Student: How should a binder cover a helical surface where greasy methionine, valine and isoleucine side chains lie among polar and charged ones? That is the problem at this site on FlgB, a flagellar basal body rod protein from Thalassoglobus.

The target sequence is: MLQFPEHIERVSVLAEVSELRHRVISHNIANVNTPGYQRLDVSFDEHLFKARRQGQASEGAAPSIVQEPGEITKMDGNNVDIDSEIGHLNQNSMVFQMYSQILSTHLNTMRRALGQ

The starting design, a 93-residue minibinder, is: DDDEDLTPEERRDRDFRRELREAVEIAAAILEEEGPKGREYARELREAAEEVAKNPKSKKIQRDLLEILAEALEALGQDSLADEVRELLEEIA

Predicted starting complex, target first:
Amino acid sequence: MLQFPEHIERVSVLAEVSELRHRVISHNIANVNTPGYQRLDVSFDEHLFKARRQGQASEGAAPSIVQEPGEITKMDGNNVDIDSEIGHLNQNSMVFQMYSQILSTHLNTMRRALGQ
Amino acid sequence: DDDEDLTPEERRDRDFRRELREAVEIAAAILEEEGPKGREYARELREAAEEVAKNPKSKKIQRDLLEILAEALEALGQDSLADEVRELLEEIA
Repeated sequence: MLQFPEHIERVSVLAEVSELRHRVISHNIANVNTPGYQRLDVSFDEHLFKARRQGQASEGAAPSIVQEPGEITKMDGNNVDIDSEIGHLNQNSMVFQMYSQILSTHLNTMRRALGQ
Repeated sequence: DDDEDLTPEERRDRDFRRELREAVEIAAAILEEEGPKGREYARELREAAEEVAKNPKSKKIQRDLLEILAEALEALGQDSLADEVRELLEEIA
């Protein structure tokens, strides 16, 4: 019996969301000079997503990309603050790395137990 | 409601702190299963995570936590995973 099954399943879901968030933040950075561009973010309801994965299908369970207000609005209507987006990217990368290492370490521990 | 008075950046910082603490507690629990050396790294990781929570935008403090993670992975023989962490350290400049 695995001692951390619910934590590992949850971490797997959060790693997927964090990877999506990385792409969304990268998209914001790529559009820092695009007139009128509105920054995007990821909206995620963990309860609905978990229920969908357990066979309780719901069309609203997936993470979604939404427009969100920024710290500033430039004269061309663009609301991307590049320093803020880079900070978000670094923080998200840190959390993603933590999730990835948790999953990888768990798998390696299970392989050692089975091979011993 | 508490969320209504936070700026977007303040909500981002709160969510980052929560996510980091949760991830660190799971990692620490795994490290504690690896014996006395693992328990020492778990303590160091928790302490570093608290410093990140106090200073969520500090690159130096973020890097200090990642250095501890890389050291813990090396001590467990997970050198390739430690190398991935050290690549991230170079990106957080």

Tutor: We can take it swap by swap, comparing each candidate with the incumbent, the best design so far. Every structure and binding verdict here comes from prediction, not measurement.

Student: Binder L73, in helix 3, rests against target Q101. After L73→F, how does binding compare with the start?

Tutor: It is predicted to be comparable. The ring also rests on Q101 and seems to add little, so leucine stays.

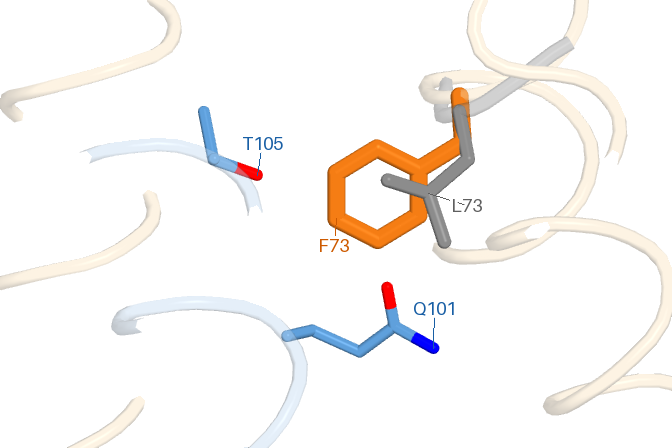
L73→F near target Q101 and T105, with the old side chain gray, the new one orange and target residues blue. These views use one predicted model apiece and draw its polar contacts as dashes; the discussion ignores those that don't recur across predictions.

Student: Binder E19, in helix 1, only grazes target R21, V95 and Y99. Would E19→V strengthen the grip?

Tutor: No, the predicted grip is far weaker, and no reliable bound arrangement emerges. Perhaps the negative charge near R21 matters despite the light contact, and valine is also less suited to a helix.

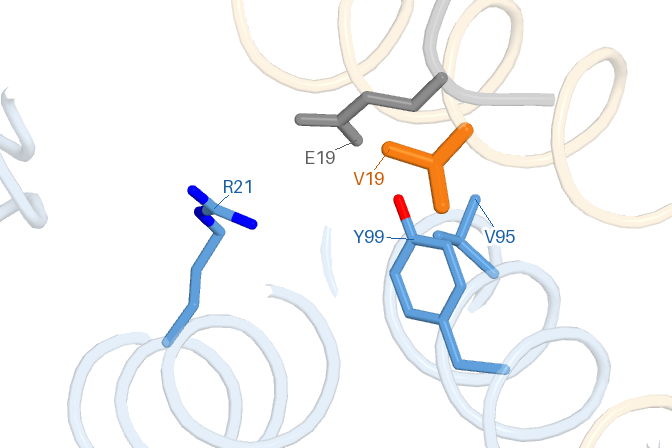
E19→V laid onto the earlier pose, beside target R21, V95 and Y99.

Student: Binder E84, in helix 4, hydrogen-bonds to target Q101. Is E84→Q bad news for binding?

Tutor: No, predicted binding rises, and this becomes the incumbent. Q84 only brushes target Q97 and Q101, while binder D13 gains a hydrogen bond to target Q91 and some packing is lost elsewhere. The contacts don't clearly explain the gain.

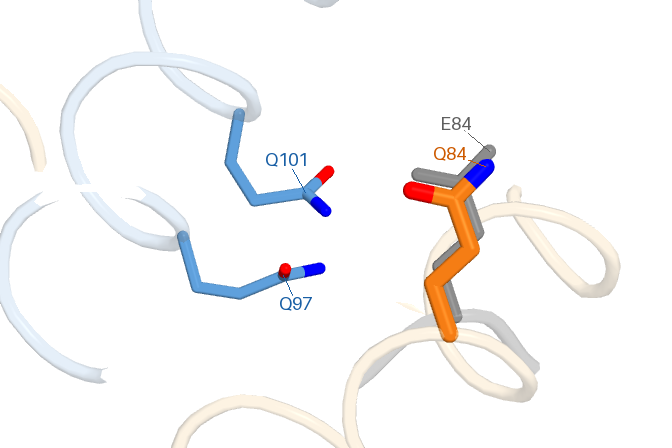
E84→Q beside target Q97 and Q101.

Student: Binder A23, in helix 1, sits against target M98 and Y99. Is A23→Y harmful or helpful?

Tutor: Very harmful in the prediction, which cannot place the binder with confidence. A large ring probably has no room where the methyl group fits.

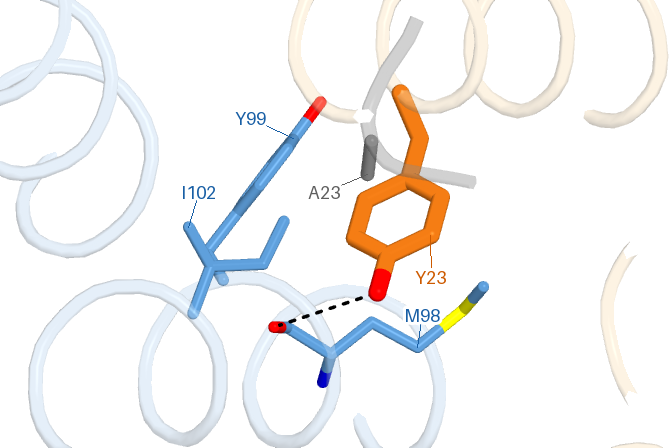
A23→Y beside target M98, Y99 and I102.

Student: Its binder neighbour V24 just brushes target M98. Would ordering V24→G give me a better binder?

Tutor: No, expect a far worse one, with no dependable docking. Glycine may loosen helix 1 or remove packing within the binder itself.

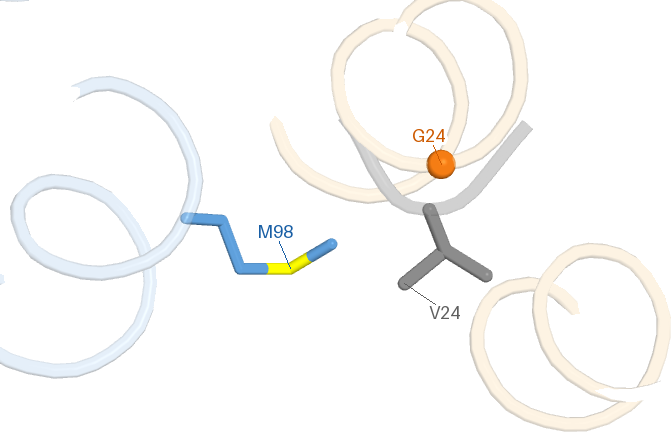
V24→G beside target M98.

Student: Back to binder A23, against target M98 and Y99. How does A23→L compare with the incumbent?

Tutor: It is predicted to bind far worse, and its placement is uncertain. Leucine is greasy enough for this patch, so size is the likely problem.

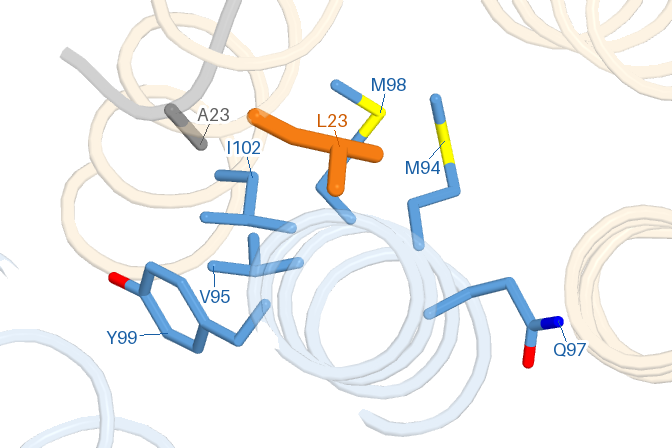
A23→L laid onto the earlier pose, with target residues including M98, Y99 and I102.

Student: In the incumbent, binder E19 now forms a salt bridge with target R21 and leans on V95. Would E19→Q tighten the grip?

Tutor: No, the modelled grip weakens. Q19 only skims target R21, V95 and Y99, and the salt bridge is gone. Glutamine keeps roughly the shape without the charge, so both this and valine suggest that the charge matters.

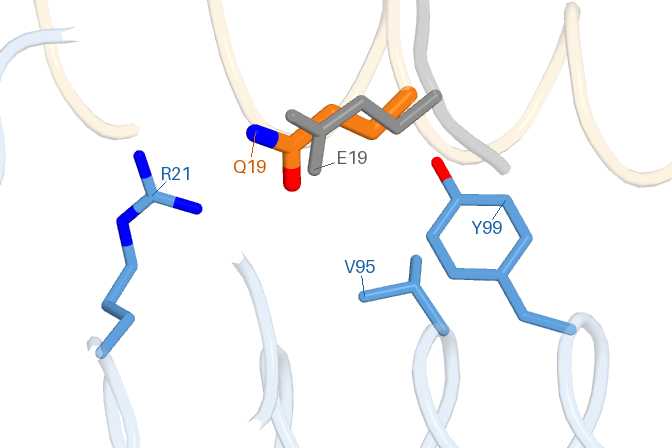
E19→Q beside target R21, V95 and Y99.

Student: Binder Q62, in helix 3, lies against target M94. Is Q62→L bad news?

Tutor: Yes, predicted binding suffers badly, leaving no trustworthy complex to inspect. Leucine beside methionine sounds reasonable, and the contacts don't explain the loss.

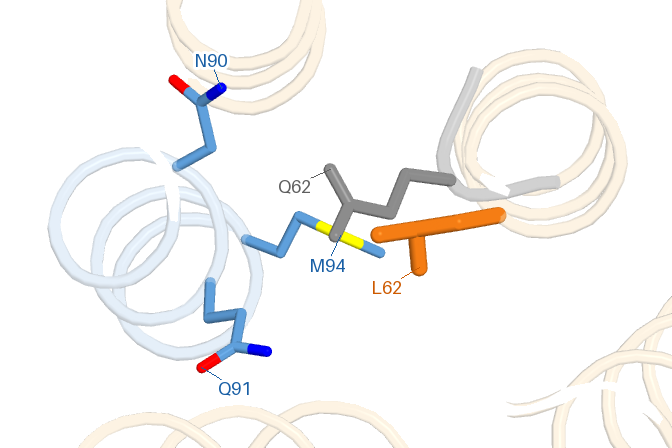
Q62→L laid onto the earlier pose, beside target N90, Q91 and M94.

Student: Binder E9, in helix 1, hydrogen-bonds to target S84 and H88. It also has a backbone hydrogen bond with target E71, whose negative charge is close to its own. Does E9→D help or harm?

Tutor: It helps in the prediction, and joins Q84 in the incumbent. D9 keeps the bonds to E71 and H88 but loses the one to S84, while binder F16 regains contact with target M94. The shorter acid may fit better beside the target loop, though the like charges remain close.

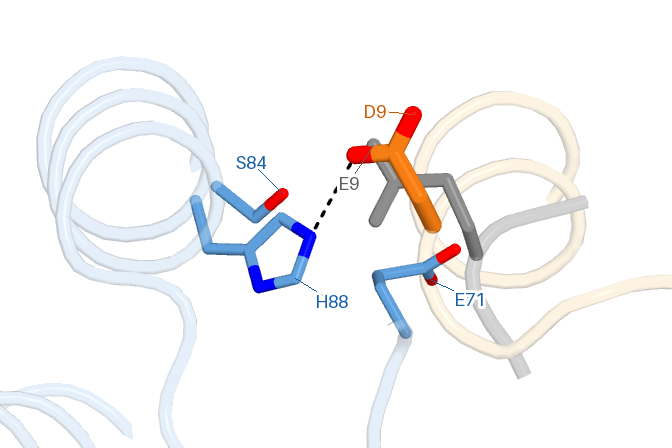
E9→D beside target E71, S84 and H88.

Student: Binder A29, in helix 1, touches target F4. Would A29→Y get me a better binder?

Tutor: No, an equivalent one is expected, so alanine stays. Tyrosine reaches target M1 as well as F4, but contact at the chain's tip may be worth little.

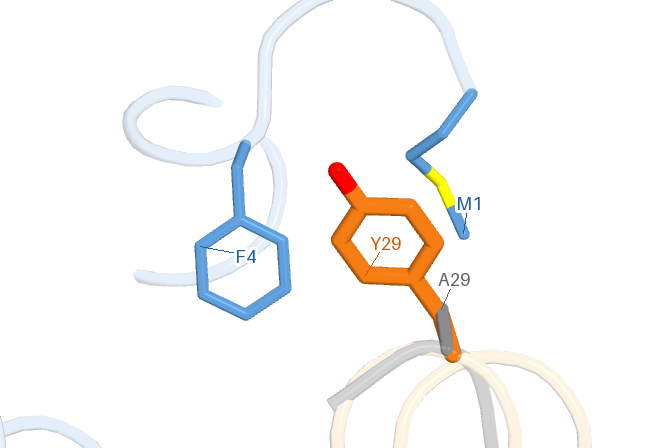
A29→Y beside target M1 and F4.

Student: Binder L69, in helix 3, scarcely reaches target M98 and Q101. How does binding compare after L69→F?

Tutor: It is computed to be about the same. The ring settles against both, but binder V85 loses contact with target Q97 and Q101, possibly cancelling the gain. Leucine stays.

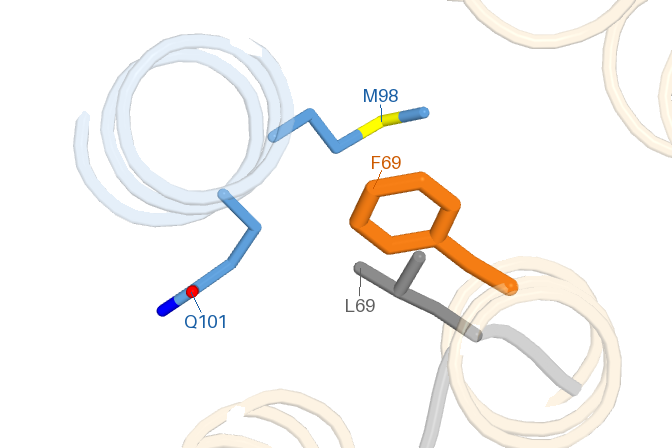
L69→F beside target M98 and Q101.

Student: Would A23→S, at the binder position facing target M98 and Y99, strengthen the hold?

Tutor: No, predicted binding stays roughly where it is, and alanine remains. Serine keeps both contacts, which suggests that smallness matters more here than greasiness.

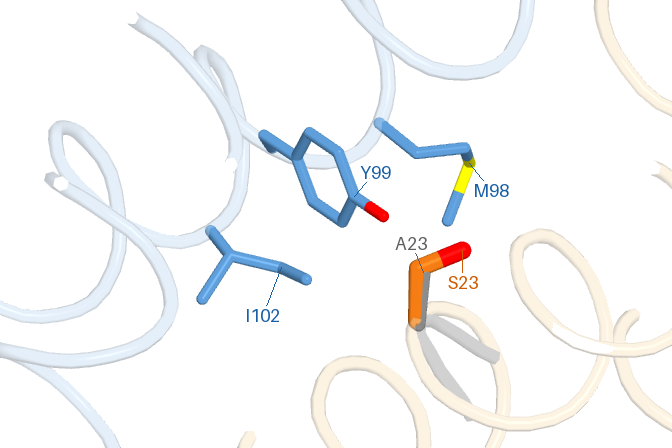
A23→S beside target M98, Y99 and I102.

Student: Binder L66, in helix 3, presses on target M94. Does L66→D spell trouble?

Tutor: Yes, predicted binding falls sharply. Aspartate hardly reaches M94, and binder helix 4 loses contacts with target Q97 and Q101. A short, charged side chain probably suits this oily spot poorly, since burying a charge is costly.

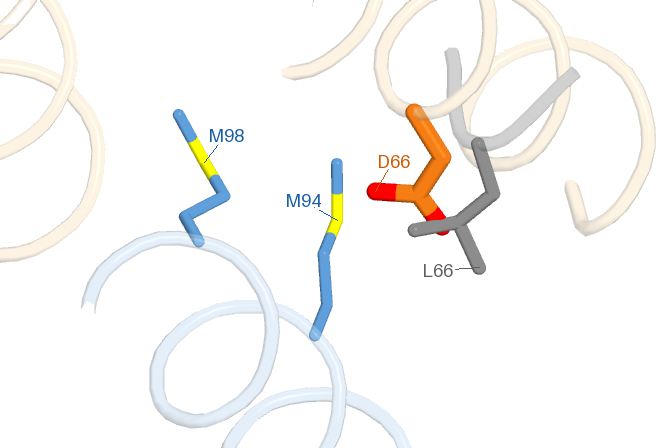
L66→D beside target M94 and M98.

Student: Binder K54, in helix 2, has no lasting contact with the target. Is K54→G harmful or helpful?

Tutor: Neither, by prediction, so lysine stays. Glycine makes no steady contact either, and this spot away from the interface seems to tolerate it.

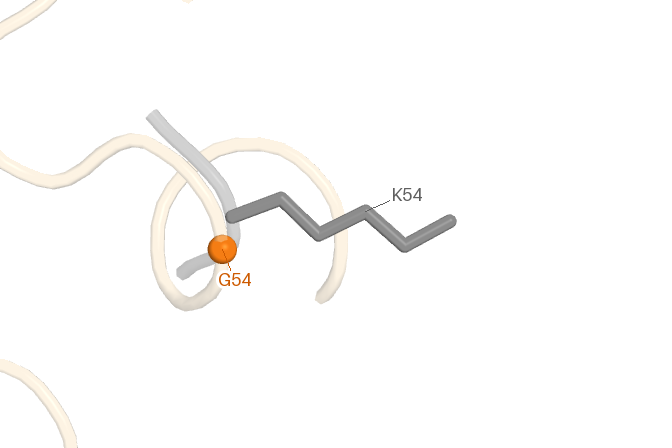
K54→G, with no target residue close enough to be drawn.

Student: What about ordering A23→M, again replacing the binder alanine against target M98 and Y99? Would I get a better binder?

Tutor: No, a far worse one is predicted, with no convincing bound position. Even a flexible side chain seems too large, consistent with tyrosine and leucine.

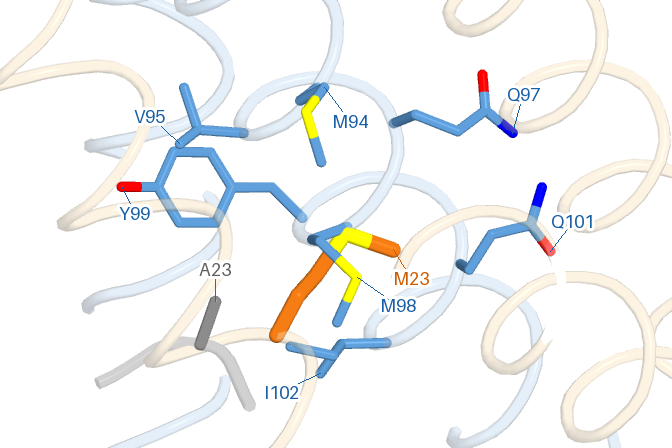
A23→M laid onto the earlier pose, with target residues including M98, Y99 and I102.

Student: Binder Q78, in a loop, hydrogen-bonds to target N108. How does Q78→N compare with the incumbent?

Tutor: Modelled binding is comparable. The shorter amide keeps that bond, so either length apparently serves. Glutamine stays.

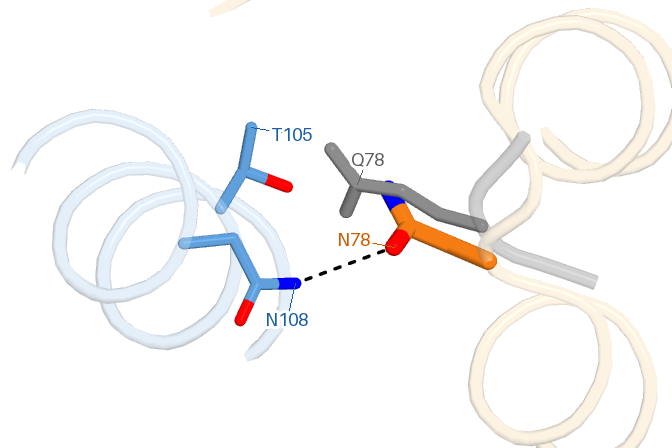
Q78→N beside target T105 and N108.

Student: Binder L81, in helix 4, nestles against target Q101 and S104. Would L81→M firm up the grip?

Tutor: No, the predicted grip hardly changes, and leucine stays. Methionine keeps both contacts and adds a backbone hydrogen bond to Q101. However, binder Q84 loses the bond it makes to Q101 in the incumbent, so this may be an even trade.

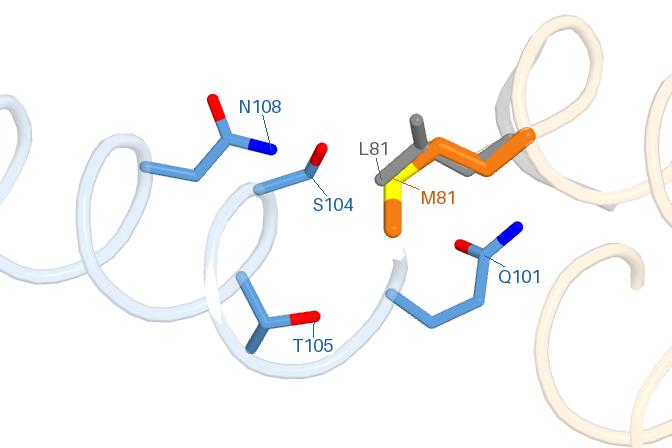
L81→M beside target Q101, S104, T105 and N108.

Student: Returning to binder L69 and its faint contact with target M98 and Q101, is L69→Y bad news?

Tutor: No, the prediction is neutral, and the incumbent stands. Tyrosine lies against both, while binder V85 loses touch with target Q97. As with phenylalanine, added bulk seems merely to redistribute contact.

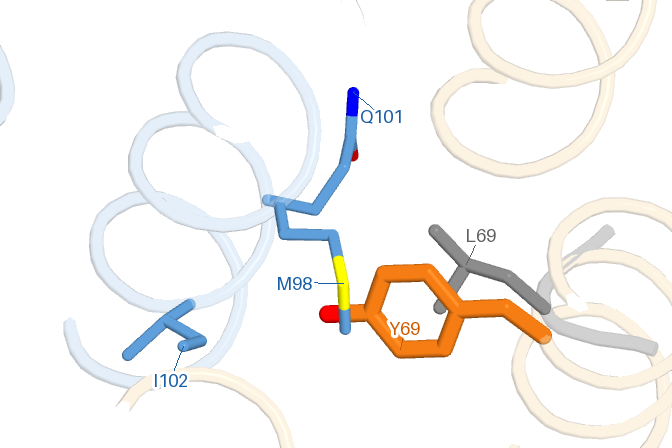
L69→Y beside target M98, Q101 and I102.

Student: Binder D15, in helix 1, has no steady partner on the target. Does D15→R harm or help the complex?

Tutor: It is predicted to help, and is carried forward. Arginine forms a salt bridge with target D41 and lies along target R21 despite their like charges. Binder R12 also gains contact with target R39 and a hydrogen bond to S84. The longer, positive side chain probably supplies a pairing that aspartate cannot.

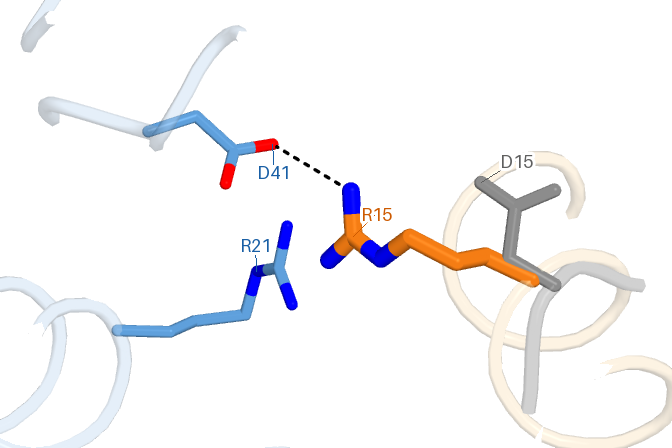
D15→R beside target R21 and D41.

Student: Which candidate is best overall?

Tutor: The one combining E84→Q, E9→D and D15→R. It is predicted to bind far better than the start, and its interface is modelled with confidence.

Its sequence is: DDDEDLTPDERRDRRFRRELREAVEIAAAILEEEGPKGREYARELREAAEEVAKNPKSKKIQRDLLEILAEALEALGQDSLADQVRELLEEIA

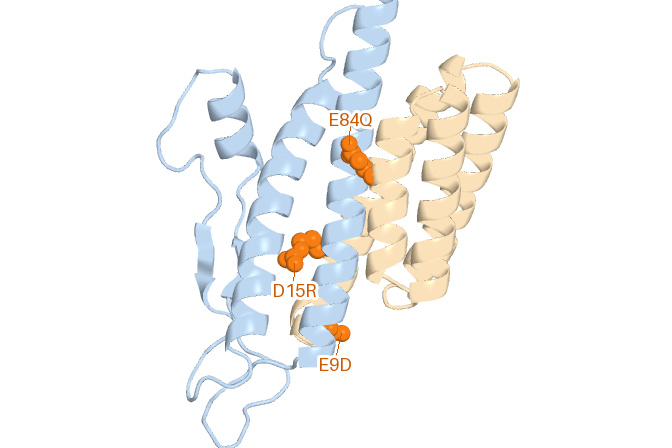
The whole final complex, target pale blue and binder pale orange, with the side chains changed by E9→D, D15→R and E84→Q as orange spheres.

Student: So what does this target want from a binder?

Tutor: The predictions favor close packing along the target helix that carries M94, V95, M98, Y99 and I102. Binder F16, A23, I26 and A27 cover it from helix 1, while Q62, L65 and L66 gather around target M94. Binder L73, L81, V85 and L88 extend the cover over target S93, Q97, Q101 and S104. Several of these positions are never swapped, so their roles rest on modelled contacts alone.

Around that patch, the predictions favor well-placed charges on the binder: glutamate at 19 for target R21, arginine at 15 for target D41, and aspartate at 9 beside target H88. At binder position 84 they prefer neutral glutamine to glutamate, and at 78 either amide serves target N108.

They also favor a small side chain at binder position 23, alanine or serine, while rings at 29, 69 or 73 bring no clear gain. The changes they warn against are bulk at 23, glycine at 24, leucine at 62, aspartate at 66 and loss of the acid at 19.